Side-chain replacements in a minibinder against a BON domain-containing protein

The target was a BON domain-containing protein from Apibacter, and the sequence used may represent a single domain of it.

Target sequence: MKQIKKILLAFVVMGTLSFSLTSCKNEPKDSDLVTKAKSVIPEGVTIDVKKGVATLSGEYNDDAAKQSTENAIKAIPGIKAVEDNASVKAALNDVEVSIDSVLKSKVNDILKGYSGVTADINNGVVTLNGVLNRNELPRLMQAINTLQPKKIEQKLSLK

The site had a helical part and an extended part. Target residues R134, N135, L137, P138, M141, Q142, N145 and T146 formed the helical surface. A loop carrying Q148, P149 and K150 led from there to the strand residues K151, I152, E153, Q154 and L158. All structures and effects on binding described here were computed rather than measured.

The starting design was a helical minibinder of 84 residues: SEEEREEIYEIWYEVFRGMGQAIVEELKGVKDKKKARRLARKRMENLKNNIEAAFKKPEQREQRNRMLRKIYKIFLPRIRKVLQ

The two are predicted to dock like this:
Amino acid sequence: MKQIKKILLAFVVMGTLSFSLTSCKNEPKDSDLVTKAKSVIPEGVTIDVKKGVATLSGEYNDDAAKQSTENAIKAIPGIKAVEDNASVKAALNDVEVSIDSVLKSKVNDILKGYSGVTADINNGVVTLNGVLNRNELPRLMQAINTLQPKKIEQKLSLK
Amino acid sequence: SEEEREEIYEIWYEVFRGMGQAIVEELKGVKDKKKARRLARKRMENLKNNIEAAFKKPEQREQRNRMLRKIYKIFLPRIRKVLQ
Repeated sequence: MKQIKKILLAFVVMGTLSFSLTSCKNEPKDSDLVTKAKSVIPEGVTIDVKKGVATLSGEYNDDAAKQSTENAIKAIPGIKAVEDNASVKAALNDVEVSIDSVLKSKVNDILKGYSGVTADINNGVVTLNGVLNRNELPRLMQAINTLQPKKIEQKLSLK
Repeated sequence: SEEEREEIYEIWYEVFRGMGQAIVEELKGVKDKKKARRLARKRMENLKNNIEAAFKKPEQREQRNRMLRKIYKIFLPRIRKVLQ
């Protein structure tokens, strides 16, 4: 029975437990299905339901979240089909990891000349840590910058 | 020592001037003006963050503000010209 909207409709029909909207209708309304589905969808995913077809949009954190969400939505009584148009961050992260791999290799080549300096690369961001002779700073920063990282974050101690 | 602090300040100035010029040169290569404006915003934010990280301590506030003014005075007009 279409629970939230049915309850409100019951109040509209003068507080009786009347059947003015539904003459023994047992199919949940799309709005009721959306309410139930929202309790099982993760952050970053949105849902719309029309005629029992659930349409998912947004981003999942990984494939496991995608699979569990699809299964949970399919288990809701009244859902006839799931059309999952949401993407998985893991696929986007794989592309960024590949880009980070290239950047990391080039940064490590540069850092061979700077034994006290290490770098962490994440999502195109180069984070420089360690100790550096201050006279070497312009040359190092220029070399890193020529790799066109998304950002440079420096946490260097200068000697 | 005060001399050491001023030497470090001038070394950072050299770094940030180089970063600012690299931003200008990168923007010259971007044909889509909308993309160029987004890129300029991101690059200038990163430059600002690096200046703030270099002069992070409360007693360095004057140096930080002086560096920000100096670098922005040089590069904001150059970036605007490229983006016009």

In its first helix, E4 and E7 formed salt bridges with target R134, while I8, I11, W12, E14 and V15 lay against the target helix and the neighboring strand. From its second helix, R43, N46 and N50 made hydrogen bonds to the target backbone. Each variant was made from, and compared with, the best design available at that point, called the parent.

Predicted binding by the W12R variant trailed that of the parent by a wide margin. The tryptophan, on the binder's first helix, had rested against target L137, Q154 and L158, and with arginine in its place no reliable pose was found. Exchanging a broad aromatic ring for a flexible, charged side chain probably left the two leucines with an unsuitable partner, since a charge is costly to shield from water.

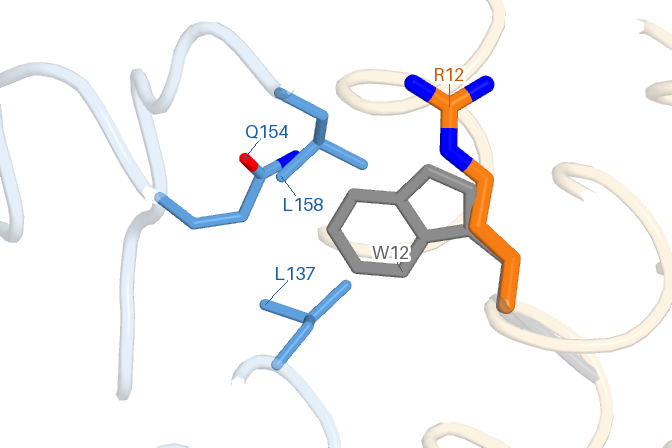
W12R laid onto the parent's pose, with the old side chain in gray, the new one in orange and target L137, Q154 and L158 in blue. Here and below, any dashes link polar atoms that lie close in one sampled model; only those that persist from model to model count as bonds in the text.

The model suggested that E7H left affinity for the target lower than before. The glutamate, also on the first helix, had formed a salt bridge with target R134, whereas the histidine variant could not be placed with confidence. Histidine is mostly uncharged at neutral pH, so loss of the attraction to arginine was the likely cause.

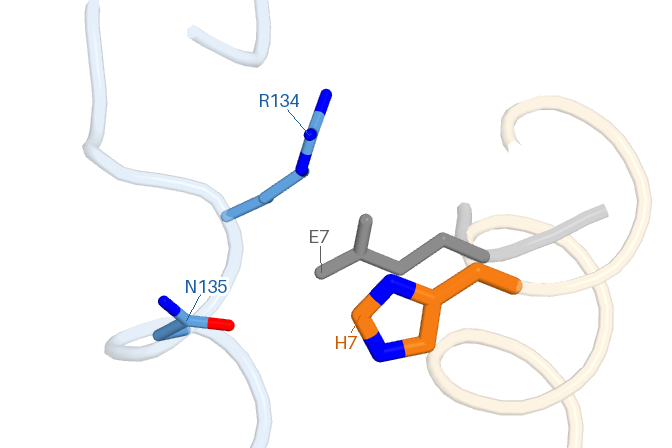
E7H laid onto the parent's pose, near target R134 and N135.

With N50D, in the second helix, predicted affinity went sharply down. The asparagine had made a hydrogen bond to the backbone of target I152, and the variant had no dependable pose. Aspartate is almost the same shape as asparagine but cannot donate a hydrogen bond to a backbone carbonyl. That difference may have been decisive, perhaps compounded by a new negative charge near target E153.

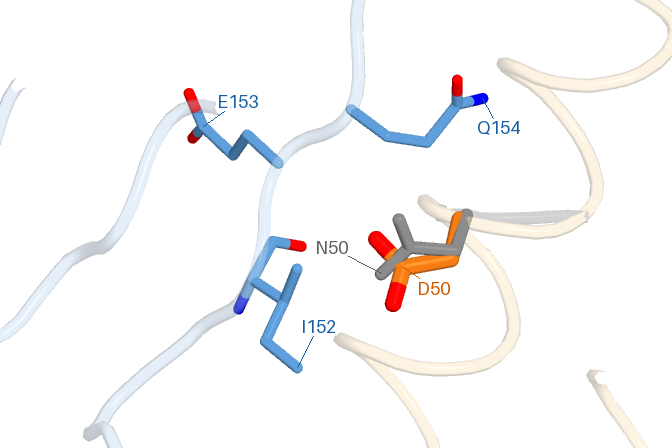
N50D laid onto the parent's pose, beside target I152, E153 and Q154.

The computed effect of R43E on binding was strongly detrimental. In the parent, this arginine reached from the second helix to form a hydrogen bond with the backbone of target K150. No convincing arrangement emerged for the variant. Glutamate might seem a natural partner for a region containing lysines, but the original contact was with the main chain, and a shorter side chain with no donor group was presumably unable to make it.

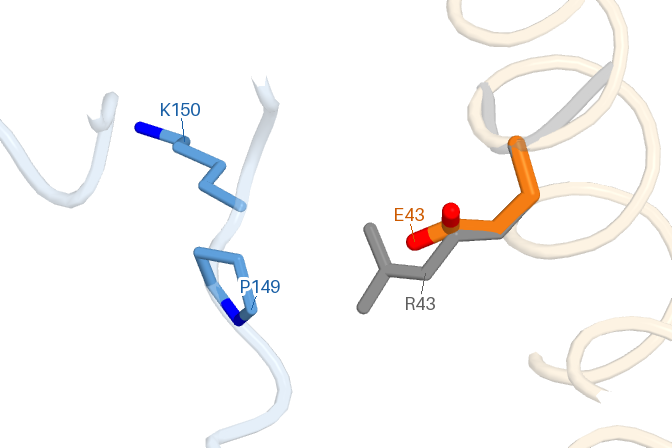
R43E laid onto the parent's pose, next to target P149 and K150.

Modelled binding by the E14K/R43D variant fell far short of the parent's. Binder E14 had lain against target P138 and binder R43 had bonded to the K150 backbone, but with both charges reversed the pose was uncertain. The result was consistent with an acidic residue being unsuitable at position 43, although the contribution of E14K could not be separated from that of R43D.

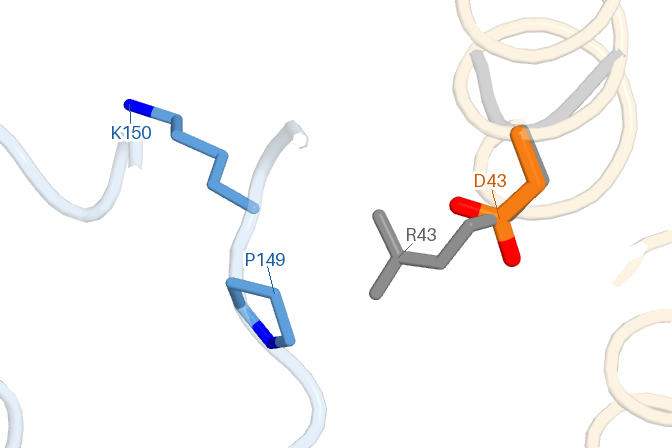
R43D in the double variant, laid onto the parent's pose near target P149 and K150.

According to the model, A54M left affinity much lower than before. This alanine in the second helix had only grazed target Q154, and the methionine variant gave no trustworthy pose. A slight contact need not mean that there is a cavity to fill. Here the longer side chain may have crowded the target strand, although the contacts did not establish this.

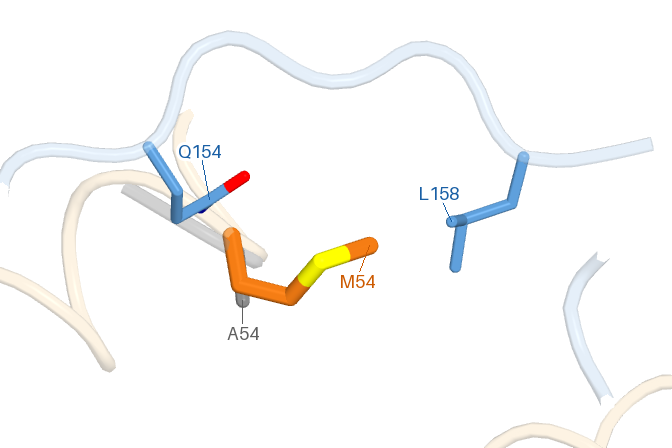
A54M laid onto the parent's pose, with target Q154 and L158.

For E4Q, predicted affinity was down. The glutamate, near the start of the first helix, had both leaned on target R134 and formed a salt bridge with it, while the variant could not be positioned reliably. Because glutamine keeps the size of glutamate and removes its charge, the comparison suggested that the charge itself mattered.

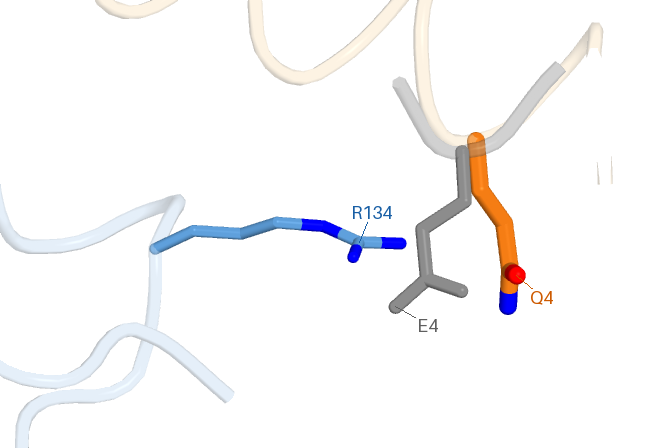
E4Q laid onto the parent's pose, beside target R134.

The predicted effect of A22Q on binding was strongly favorable. Alanine at this position, farther along the first helix, had made no consistent contact with the target. Glutamine formed hydrogen bonds to target N145 and to the backbone of target Q142, and the pose shifted. Binder W12 now touched target M141, and binder E14 and V15 gained backbone hydrogen bonds to target Q142. In exchange, binder W12, R43 and N46 lost their respective contacts with target L158, K150 and K151. The longer, polar side chain appeared to anchor the binder more fully along the target helix, so the benefit probably included the rearrangement as well as its own bonds. The A22Q variant became the parent.

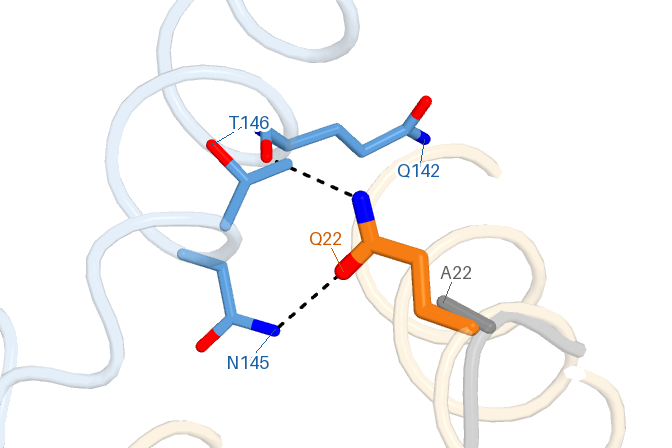
A22Q with the old binder laid onto the new pose, near target Q142, N145 and T146.

Binding by the M19Q variant was predicted to lag far behind that of the new parent. The methionine, one turn from Q22 on the binder's first helix, had nestled against target M141 and N145, and no well-defined pose remained after the replacement. Glutamine is similar in length but much more polar, which pointed to a need for a nonpolar surface at this position.

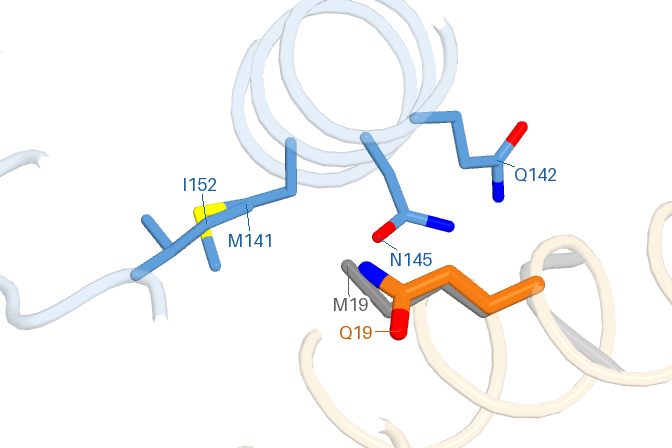
M19Q laid onto the parent's pose, among target M141, Q142, N145 and I152.

The model indicated that E7V lowered affinity for the target. Where glutamate had formed a salt bridge with target R134, valine scarcely reached it, and binder E4 also lost its close packing against that arginine. Together with E7H, this suggested that position 7 was useful for its negative charge.

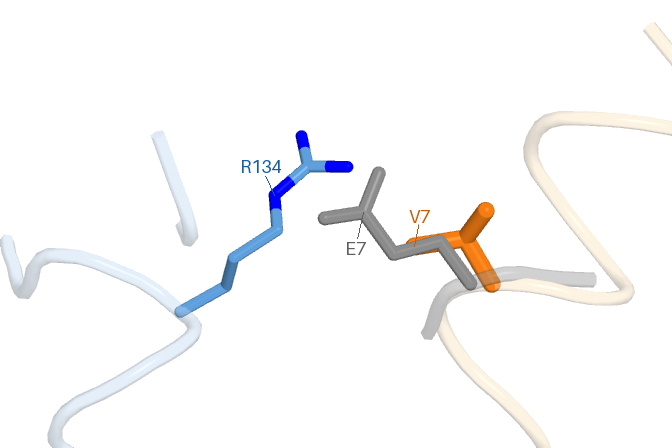
E7V beside target R134.

With E4F/E14A, computed affinity dropped steeply. Phenylalanine at position 4 still lay against target R134 but could not form the salt bridge. Alanine at position 14 kept both the contact with target P138 and the backbone hydrogen bond to target Q142. Elsewhere, binder I8 gained a contact with target L158, and binder V15 lost its backbone bond to Q142. The missing salt bridge was a plausible contributor, given E4Q, but the size of the loss could not be assigned to either replacement alone.

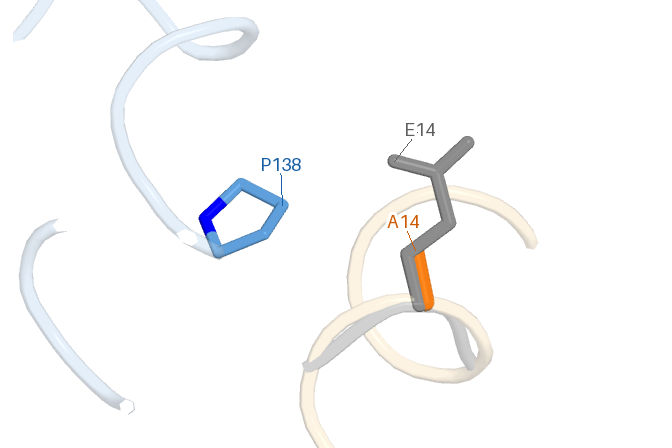
E14A in the double variant, next to target P138.

The modelled effect of W12Q on binding was favorable. Tryptophan had covered target L137, M141 and Q154, and glutamine traded this packing for a hydrogen bond to Q154. On the binder's second helix, N46 gained hydrogen bonds to the backbone of target P149 and K150. A smaller, neutral side chain may have let the binder settle against the loop while supplying a polar contact of its own. The earlier W12R result therefore seemed to reflect the charge or length of arginine more than a need for the ring, though it was obtained in a different parent. W12Q was carried forward with A22Q.

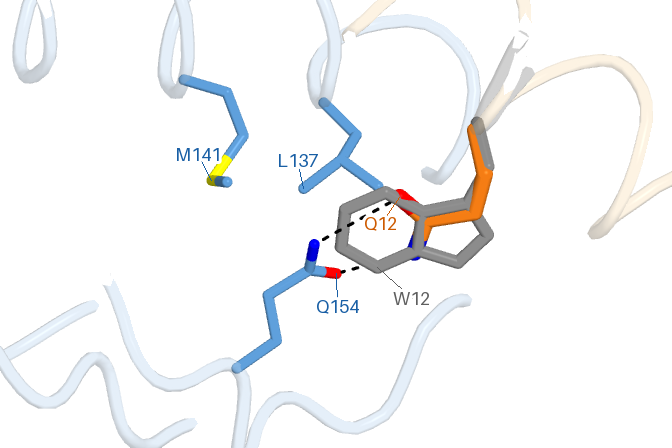
W12Q with target L137, M141 and Q154.

Predicted binding by the K81R variant resembled that of the parent. Position 81 lay on the binder's third helix, where neither lysine nor arginine made a lasting contact with the target. Little change would be expected from a replacement that conserved charge away from the interface, and it was not retained.

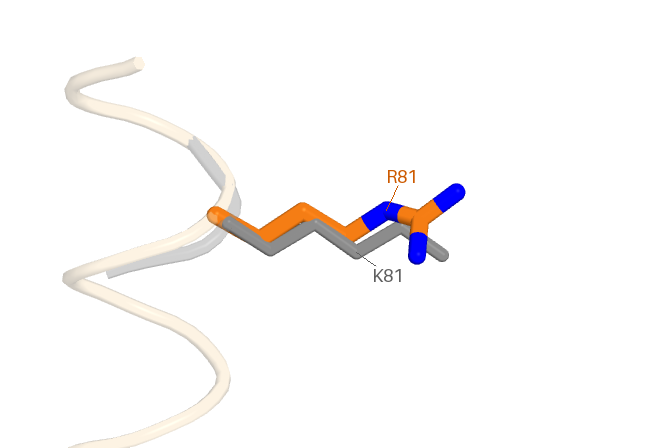
K81R, with no target residue close enough to be drawn.

The model suggested that M19F/L68K left affinity higher than before. Phenylalanine kept the methionine's contacts with target M141 and N145 and extended them to Q142 and I152, thus touching both the helix and the strand. Position 68, on the binder's third helix, had no persistent target contact as either leucine or lysine. The broader nonpolar surface at position 19 was the more likely source of the gain, in keeping with M19Q, but neither replacement was examined alone. Both passed into the parent.

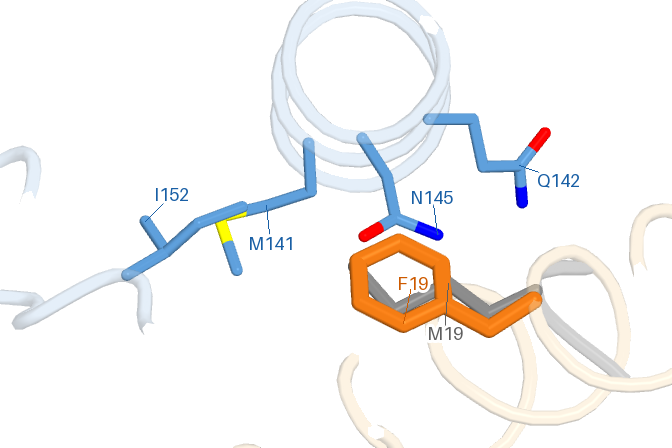
M19F in the double variant, among target M141, Q142, N145 and I152.

For Q12T, expected affinity went down. The glutamine's hydrogen bond to target Q154 disappeared, and threonine made no stable contact in its place. Threonine is also neutral and polar, but it was probably too short to span the gap. Position 12 thus appeared to need reach as well as suitable chemistry, and glutamine was kept.

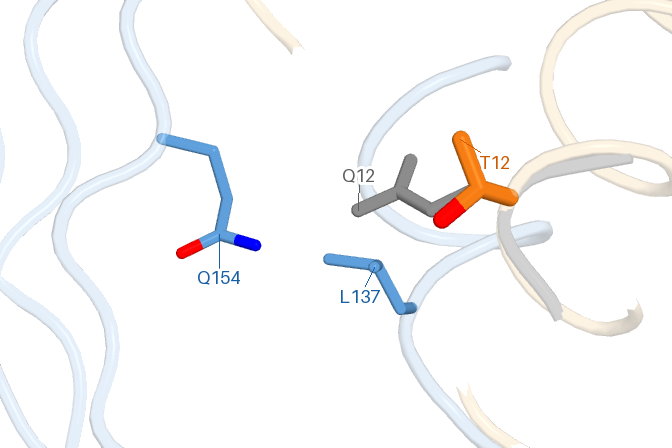
Q12T near target L137 and Q154.

The computed effect of Q22T on binding was approximately neutral. Glutamine had bonded to target N145 and the Q142 backbone, whereas threonine formed a hydrogen bond to Q142 itself. Binder E14 and V15 lost their backbone bonds to that residue, and binder F19 no longer pressed against it. The new bond may have offered some compensation, but the contacts did not fully explain why these losses cost so little. The parent remained unchanged.

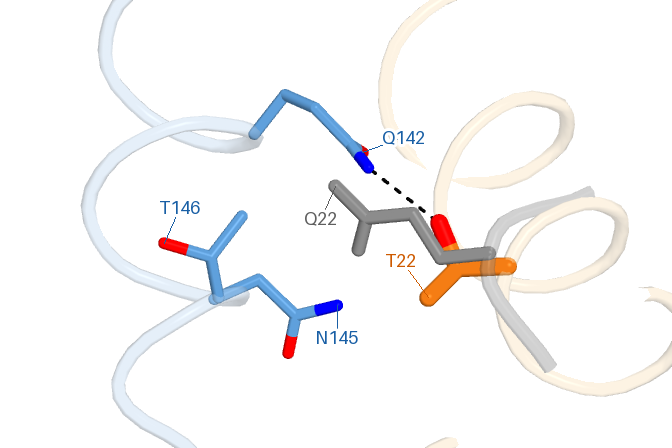
Q22T beside target Q142, N145 and T146.

The best design overall was W12Q/M19F/A22Q/L68K. It had a confidently modelled interface and was predicted to bind far better than the starting design.

Final sequence: SEEEREEIYEIQYEVFRGFGQQIVEELKGVKDKKKARRLARKRMENLKNNIEAAFKKPEQREQRNRMKRKIYKIFLPRIRKVLQ

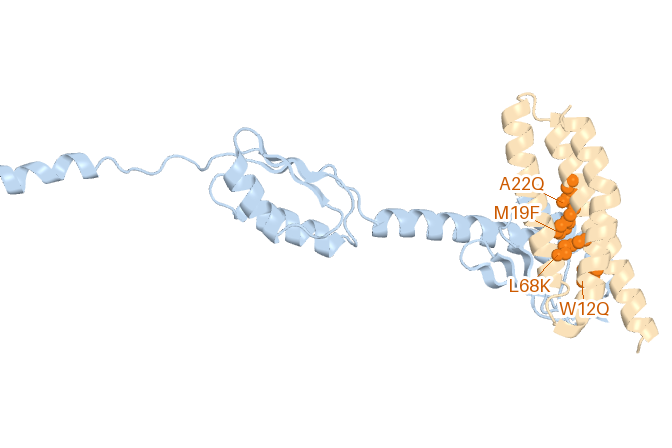
The whole final complex, with the target in pale blue, the binder in pale orange and the side chains that differ from the start as orange spheres.

Taken together, the predictions favored a binder whose first helix followed the changing chemistry of the target helix. At one end, glutamates at positions 4 and 7 paired with target R134. In the middle, nonpolar I11 and V15 covered target L137 and P138, with binder E14 alongside, and a large nonpolar residue at position 19, phenylalanine in the best design, lay across target M141 and I152. Neutral hydrogen-bonding side chains flanked this core. Glutamine at position 12 reached target Q154, and glutamine at position 22 engaged target Q142 and N145, with threonine serving about as well there.

On the second helix, the predictions favored side chains able to donate hydrogen bonds to the target's loop and strand. In the final complex, binder R43 bonded to target Q148, N46 to the backbone of target P149 and K150, and N50 to the backbone of target I152. Binder A53 also touched target K151, and binder K56, in a loop, formed a salt bridge with target E153, although neither position was varied. The changes to avoid, on these predictions, were loss of the negative charge at position 4 or 7, arginine or a side chain as short as threonine at 12, a polar residue such as glutamine at 19, an acidic residue at 43 or 50, and the bulk of methionine at 54.